Shaping a minibinder against an ASCH domain-containing protein

The starting design is an 81-residue minibinder that lays its third and fourth helices against its target, an ASCH domain-containing protein. All structures and binding effects described here are computed estimates that experiments would have to confirm.

Starting binder: SELAFLRRELDRMLGMTDDEMRALLKTKPDETMRILHRIVMQLMAGGLTLTPAQADRFMEIMTLAPEAMEAADEAENENNQ

Target, possibly one domain of the full protein: MIYKAISLKQPWANLVASGKKAIETRKWKTNYRGDLVICSSKKPDIHPAGYALCIAELYHIEPMKKNHERHACIKVYPGAYSWFLKNIRPISPIIPVKGQLGIFDLKL

Modelled complex:
Amino acid sequence: MIYKAISLKQPWANLVASGKKAIETRKWKTNYRGDLVICSSKKPDIHPAGYALCIAELYHIEPMKKNHERHACIKVYPGAYSWFLKNIRPISPIIPVKGQLGIFDLKL
Amino acid sequence: SELAFLRRELDRMLGMTDDEMRALLKTKPDETMRILHRIVMQLMAGGLTLTPAQADRFMEIMTLAPEAMEAADEAENENNQ
């Protein structure tokens, strides 16, 4: 099964997987909507760095606003877009992956 | 103990100015991010707690980390190919 994937650094990858971070932020946007595998970047090198953790549905992107901060787990910053996530599904057991830039294809 | 160490580190960082915190992140980026990660894990597990004011300050601190923001992620993405 081939999925679209995105990498997040810890601790924010774990916050998405737990459901506490329902908004990811990036300085770029995409027209893609649908499932994203959330991968933990290799840095910092703390388990579960380098693993696919969960699948989330990307359903909306807009410029980041102050009232997004609670679910983004980060204060608003210049040029940020809020990427709205829902339907978090854990990957159990977690799968080792090699992350790539931006949105990438991942075979699970 | 791990919780006692992390509580002390959390309280120290909560009392820092933005400039002090930026300097810490610049001079000891990997060590500082490992401590922040461990603090977040304990906040999620309930081993550490924050008042609402402390939670807002902690979010500000996390925003100062380049690794949290897209700018650092974009630079890493471009340079790691």

The binder's helix 3 covers target residues Gln10 to Leu15 and the loop around Ile46. Helix 4 also reaches the target's Pro11 and Trp12, and lies along its Cys73, Ile74 and Lys75. Each step makes replacements in the binder and is compared with the parent, the best design so far.

Q: Binder His37, on helix 3, rests against target Gln10, Pro11 and Ile46. What comes of changing histidine 37 to phenylalanine?

A: Predicted affinity rises, and this design becomes the parent. The binder shifts, and Phe37 keeps those contacts while adding target Asn14 and Pro48. A larger, nonpolar ring probably suits the proline and isoleucine surfaces better.

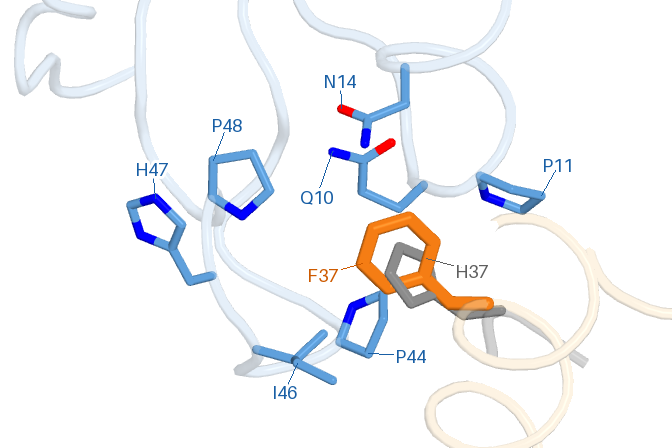
Histidine 37 to phenylalanine near target Gln10, Pro11 and Ile46, with the old side chain gray, the new one orange and the target's residues blue. The close-ups each come from a single predicted structure, whose polar contacts are dashed; the text counts only contacts that most of the models share.

Q: Binder Val40 touches target Pro11 and Leu15, while the parent's Glu74 and Asn77 make no lasting contact. What about valine 40 to phenylalanine, glutamate 74 to isoleucine and asparagine 77 to methionine?

A: The combination is predicted to be severely damaging, leaving no reliable placement on the target. The ring may be too bulky for valine's space, though no single replacement can be blamed.

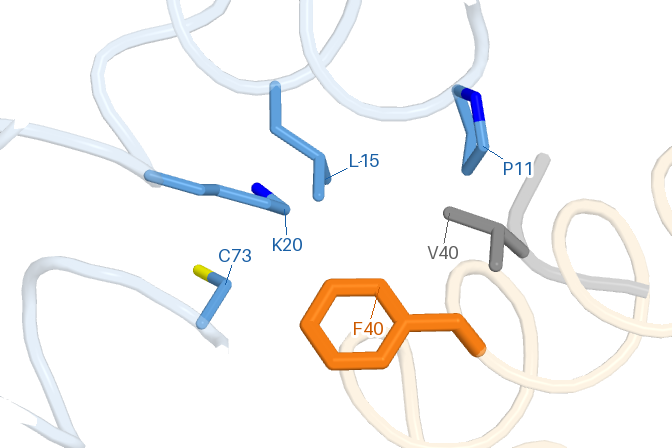
Valine 40 to phenylalanine beside target Pro11, Leu15 and Lys20.

Q: On helix 4, binder Met62 lies against target Pro11 and Trp12. How does methionine 62 to glutamine fare?

A: Predicted affinity falls sharply, and no convincing complex forms. Burying a polar amide against these rings may be costly in this parent.

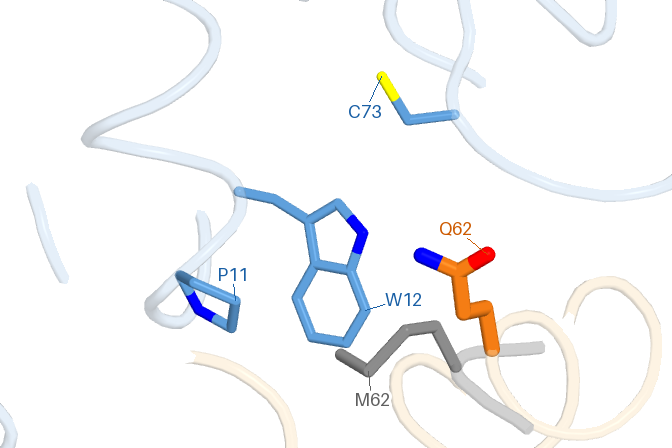
Methionine 62 to glutamine with target Pro11, Trp12 and Cys73.

Q: Binder Pro66, also in helix 4, touches target Trp12. What follows from proline 66 to serine?

A: The replacement is predicted to be advantageous and is carried forward. Ser66 still meets Trp12, but the binder resettles, bringing its Met69 onto target Lys9 and its Glu76 into a salt bridge with target Lys43. Proline cannot donate a backbone hydrogen bond, so removing it may let the helix sit better.

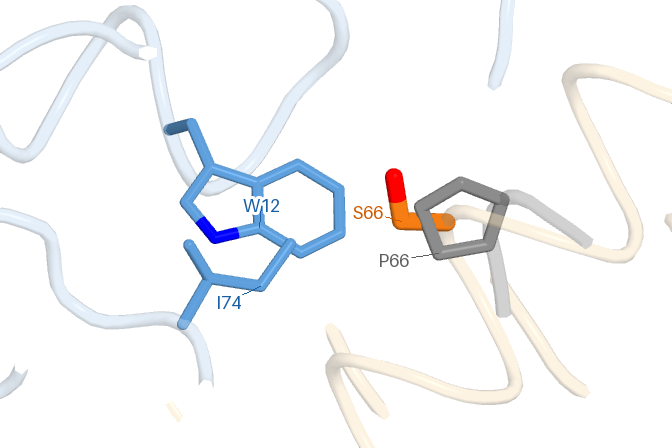
Proline 66 to serine next to target Trp12 and Ile74.

Q: Binder Met59 stretches from helix 4 across target Glu69, Cys73, Ile74 and Lys75. What does methionine 59 to alanine do?

A: Computed affinity falls steeply. Ala59 only grazes target Lys75, suggesting that a methyl group is too short to cover this patch.

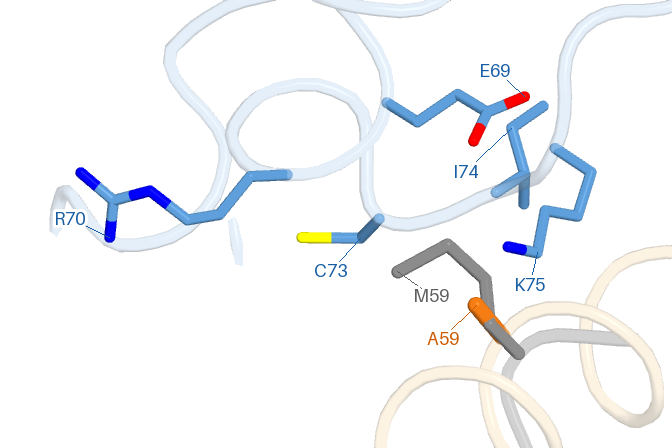
Methionine 59 to alanine facing target Glu69, Cys73, Ile74 and Lys75.

Q: In the parent carrying Ser66, Met62 still contacts target Pro11 and Trp12. What does methionine 62 to glutamine do here?

A: This time it is predicted to be tolerated, though it is not kept. Gln62 lightly brushes target Pro11, Trp12 and their neighbours, and binder Met33 gains contact with Trp12. The shifted binder may accommodate the amide more easily, so a replacement's effect can depend on its parent.

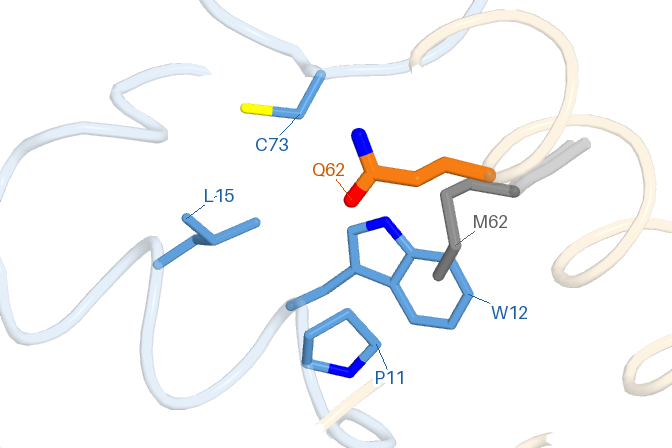
Methionine 62 to glutamine among target Pro11, Trp12, Leu15 and Cys73.

Q: Binder Lys26, on helix 2, has no stable target partner, Met59 covers its patch, and Thr63 touches target Ile74 and Lys75, hydrogen bonding to the latter's backbone. What about lysine 26 to alanine, methionine 59 to arginine and threonine 63 to glycine?

A: Predicted affinity holds about level, and the parent stays. Arg59 lies along target Glu69, Arg70, Cys73 and Ile74, while Gly63 scarcely reaches Ile74. Binder Asp56 loses its salt bridge to target Lys75, and binder Phe37 leaves target Asn14. The contacts do not explain why these losses cost so little.

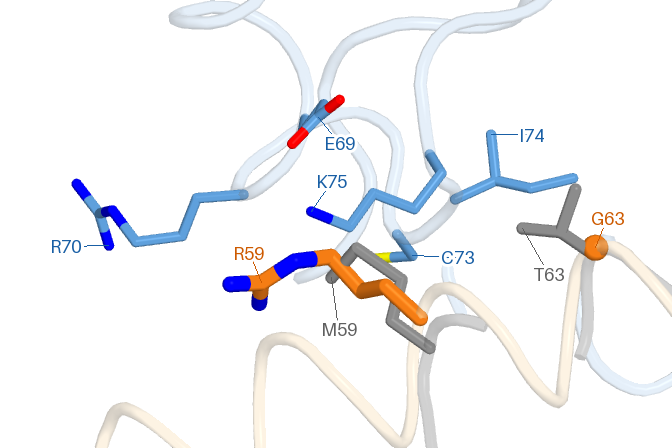
Methionine 59 to arginine and threonine 63 to glycine near target Glu69, Arg70 and Ile74.

Q: Binder Ser66 sits against target Trp12. How does serine 66 to leucine turn out?

A: It is predicted to be neutral and is not adopted. Leu66 touches target Ile74 as well as Trp12, but extra nonpolar surface apparently adds little here.

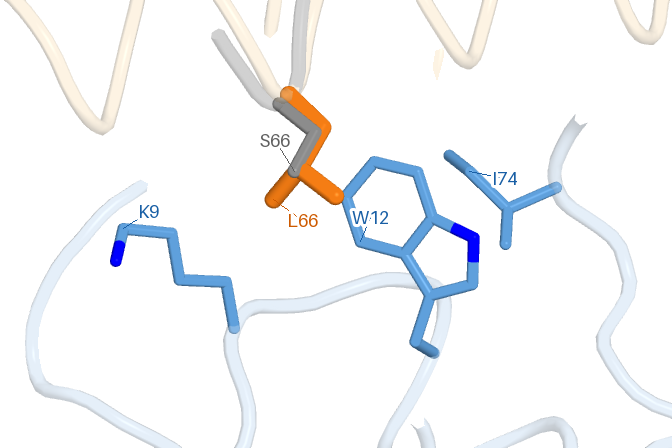
Serine 66 to leucine with target Lys9, Trp12 and Ile74.

Q: From the same contact with target Trp12, what about serine 66 to lysine?

A: Modelled affinity hardly moves, so serine stays. Lys66 reaches target Trp12, Ile74 and Tyr77, while binder Glu76 loses its bridge to target Lys43. With such different residues performing alike, the earlier gain probably came from removing proline.

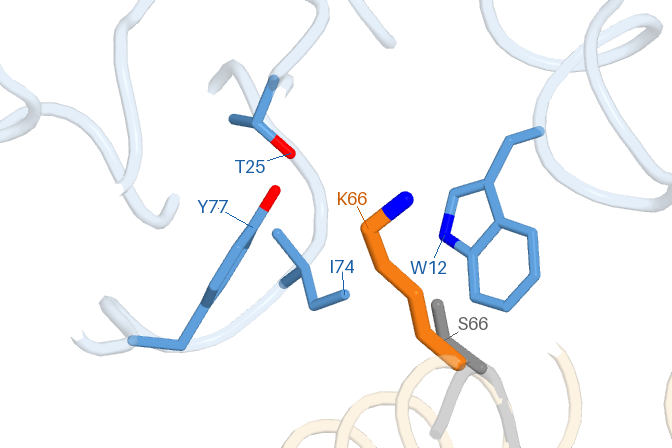
Serine 66 to lysine beside target Trp12, Ile74 and Tyr77.

Q: Binder Phe37 sits among target Gln10, Pro11, Asn14, Ile46 and His47. Binder Met62 meets target Pro11 and Trp12, and binder Asp73 forms a salt bridge with target Lys9. What follows from phenylalanine 37 to arginine, methionine 62 to tryptophan and aspartate 73 to asparagine?

A: This step is predicted to be highly damaging, and the binder finds no dependable position. Charge in a largely nonpolar site, crowding by tryptophan or the missing salt bridge could each contribute.

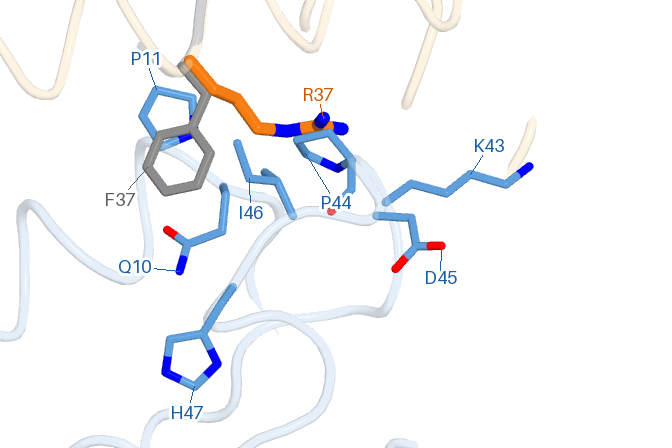
Phenylalanine 37 to arginine, overlaid on the earlier design's pose, near target Gln10, Pro11 and Ile46.

Q: With binder Asp73 paired to target Lys9, what does aspartate 73 to glutamine do alone?

A: It is predicted to be tolerated, and the parent is retained. Gln73 has no consistent partner, and the bridge from binder Glu76 to target Lys43 also disappears. These charge pairs seem to contribute little, perhaps because water competes for them.

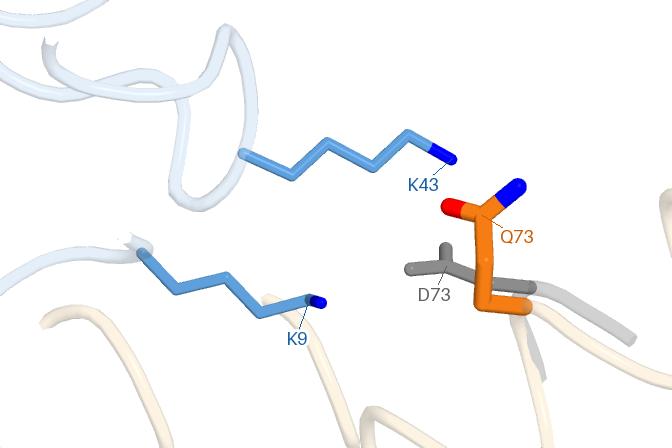
Aspartate 73 to glutamine with target Lys9 and Lys43.

Q: Binder Met33 touches target Pro44, binder Arg34 skims target Asp45, and binder Met59 spans its usual patch. What about methionine 33 to isoleucine, arginine 34 to histidine and methionine 59 to glutamine?

A: Predicted affinity is essentially unchanged, and none is kept. Ile33 stays on target Pro44, His34 meets target Ile46, and Phe37 loses target Asn14. Gln59 preserves methionine's contacts and hydrogen bonds to the backbone of target Glu69, suggesting that a polar chain of similar length can serve.

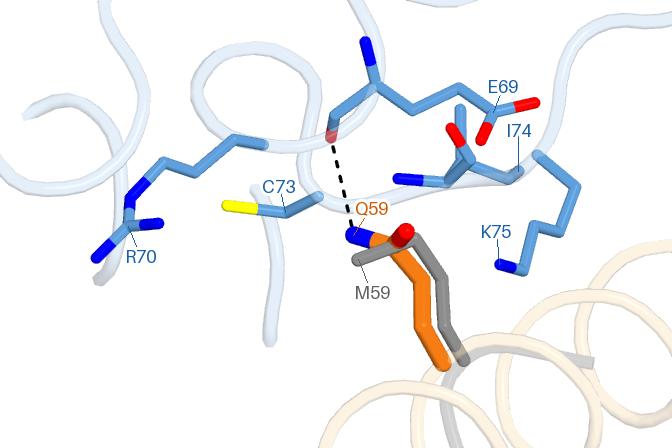
Methionine 59 to glutamine against target Glu69, Cys73, Ile74 and Lys75.

Q: Binder Arg34 grazes target Asp45, while binder Met41 and Met69 rest on target Asn14 and Lys9, respectively. How do arginine 34 to histidine, methionine 41 to threonine and methionine 69 to aspartate fare?

A: Together they are predicted to be very damaging. His34 touches target Ile46 and Asp69 stays on target Lys9, but neither Thr41 nor Phe37 holds target Asn14. Target Trp12 gains contacts, while target Cys73 and Lys43 lose them. Since His34 appeared in a tolerated step, the lost methionines are likelier causes, though neither is tested alone.

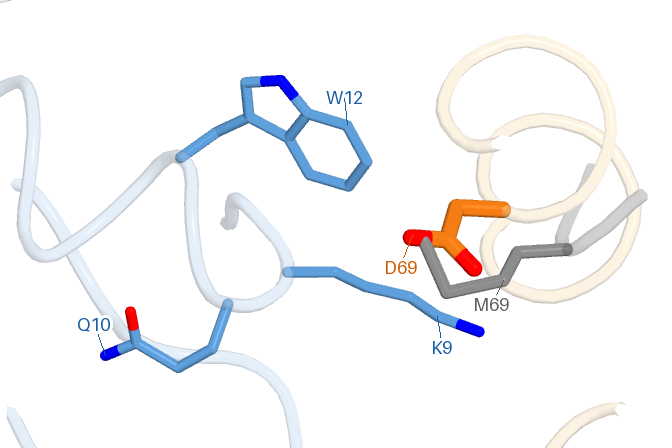
Methionine 69 to aspartate near target Lys9, Gln10 and Trp12.

Q: Binder Met59 contacts target Glu69 and Cys73 through Lys75. What comes of methionine 59 to serine?

A: There is a large fall in predicted affinity. Ser59 makes only faint contact with target Ile74 and Lys75 and, like alanine, probably lacks the reach.

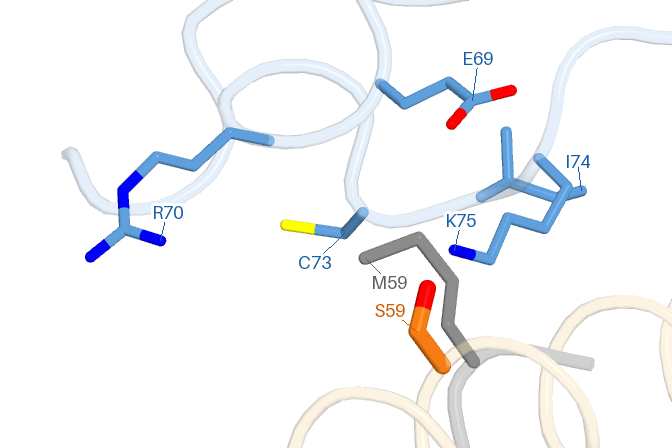
Methionine 59 to serine facing target Cys73, Ile74 and Lys75.

Q: On that same target patch, what does methionine 59 to arginine do by itself?

A: Arginine is predicted to be tolerated, but methionine stays. Arg59 leans on target Arg70, Cys73 and Lys75, binder Asp56 nears the like-charged target Glu69, and binder Phe37 loses target Asn14. A long, flexible chain appears to matter more than charge at position 59.

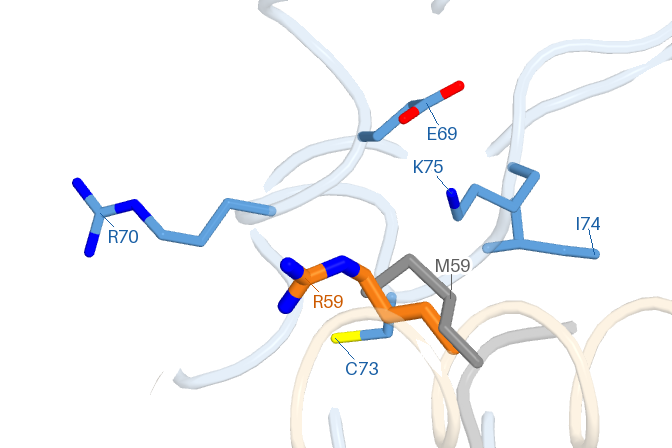
Methionine 59 to arginine beside target Arg70, Cys73 and Lys75.

Q: Binder Arg34 just reaches target Asp45, binder Ser66 touches target Trp12, and binder Glu67 has no regular partner. What about arginine 34 to lysine, serine 66 to aspartate and glutamate 67 to methionine?

A: Predicted affinity rises, and all three are carried forward. Lys34 settles against target Asp45 and Ile46, Asp66 touches target Trp12 and Ile74, and binder Met33 regains Trp12. Met67 makes no lasting contact. Closer packing may explain the gain, but no replacement can be credited individually.

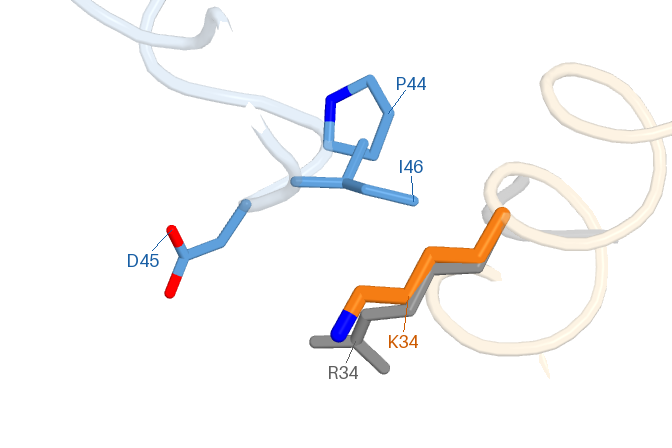
Arginine 34 to lysine along target Pro44, Asp45 and Ile46.

Q: Binder Val40 touches target Pro11 and Leu15, binder Met59 covers its patch, and binder Met69 meets target Lys9. What follows from valine 40 to tryptophan, methionine 59 to phenylalanine and methionine 69 to tyrosine?

A: Computed affinity falls far below the parent's, and no trustworthy arrangement emerges. The rings may overcrowd the interface, although their effects cannot be separated.

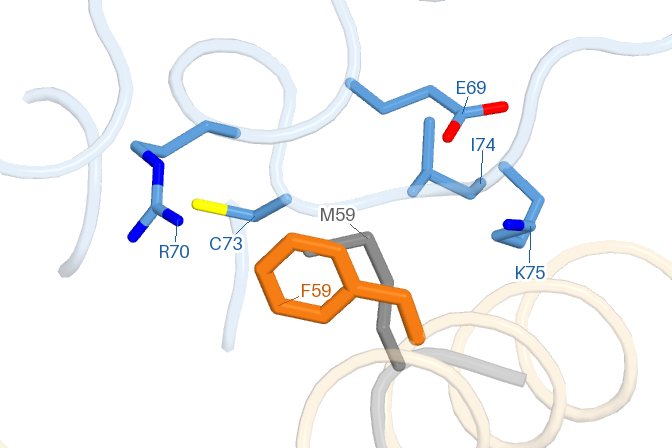
Methionine 59 to phenylalanine with target Glu69, Cys73, Ile74 and Lys75.

The best design overall carries Lys34, Phe37, Asp66 and Met67, and its predicted affinity is far above that of the start.

Its sequence: SELAFLRRELDRMLGMTDDEMRALLKTKPDETMKILFRIVMQLMAGGLTLTPAQADRFMEIMTLADMAMEAADEAENENNQ

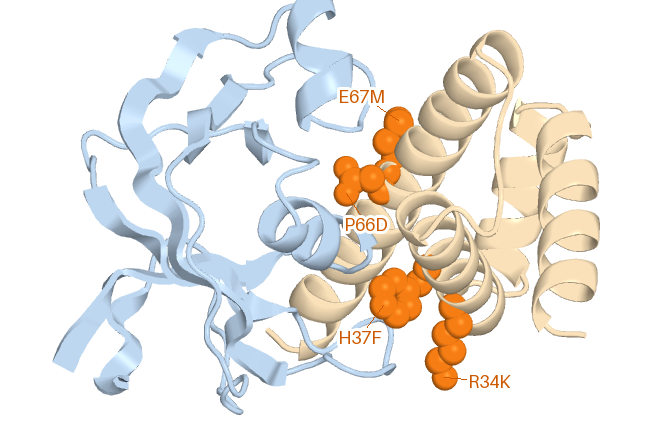
The whole final complex, with the target pale blue, the binder pale orange and side chains that differ from the start as orange spheres.

Against this target, the predictions favor phenylalanine at binder position 37, against target Pro11 and Ile46, and a long, flexible side chain at 59, across target Cys73 to Lys75. Methionine or arginine serves at 59, as does glutamine in combination. Position 66, beside target Trp12, accepts varied side chains. Binder Val40, Met41, Met62 and Met69 cover the target from Lys9 to Leu15 and are safest retained, though the evidence mostly comes from combined replacements. Salt bridges to the target's lysines appear more dispensable.

The predictions argue against alanine or serine at binder position 59 and proline at 66. They also suggest caution with glutamine at 62, whose effect depends on the parent, and with arginine at 37 or large rings at 40, each seen only in damaging combinations.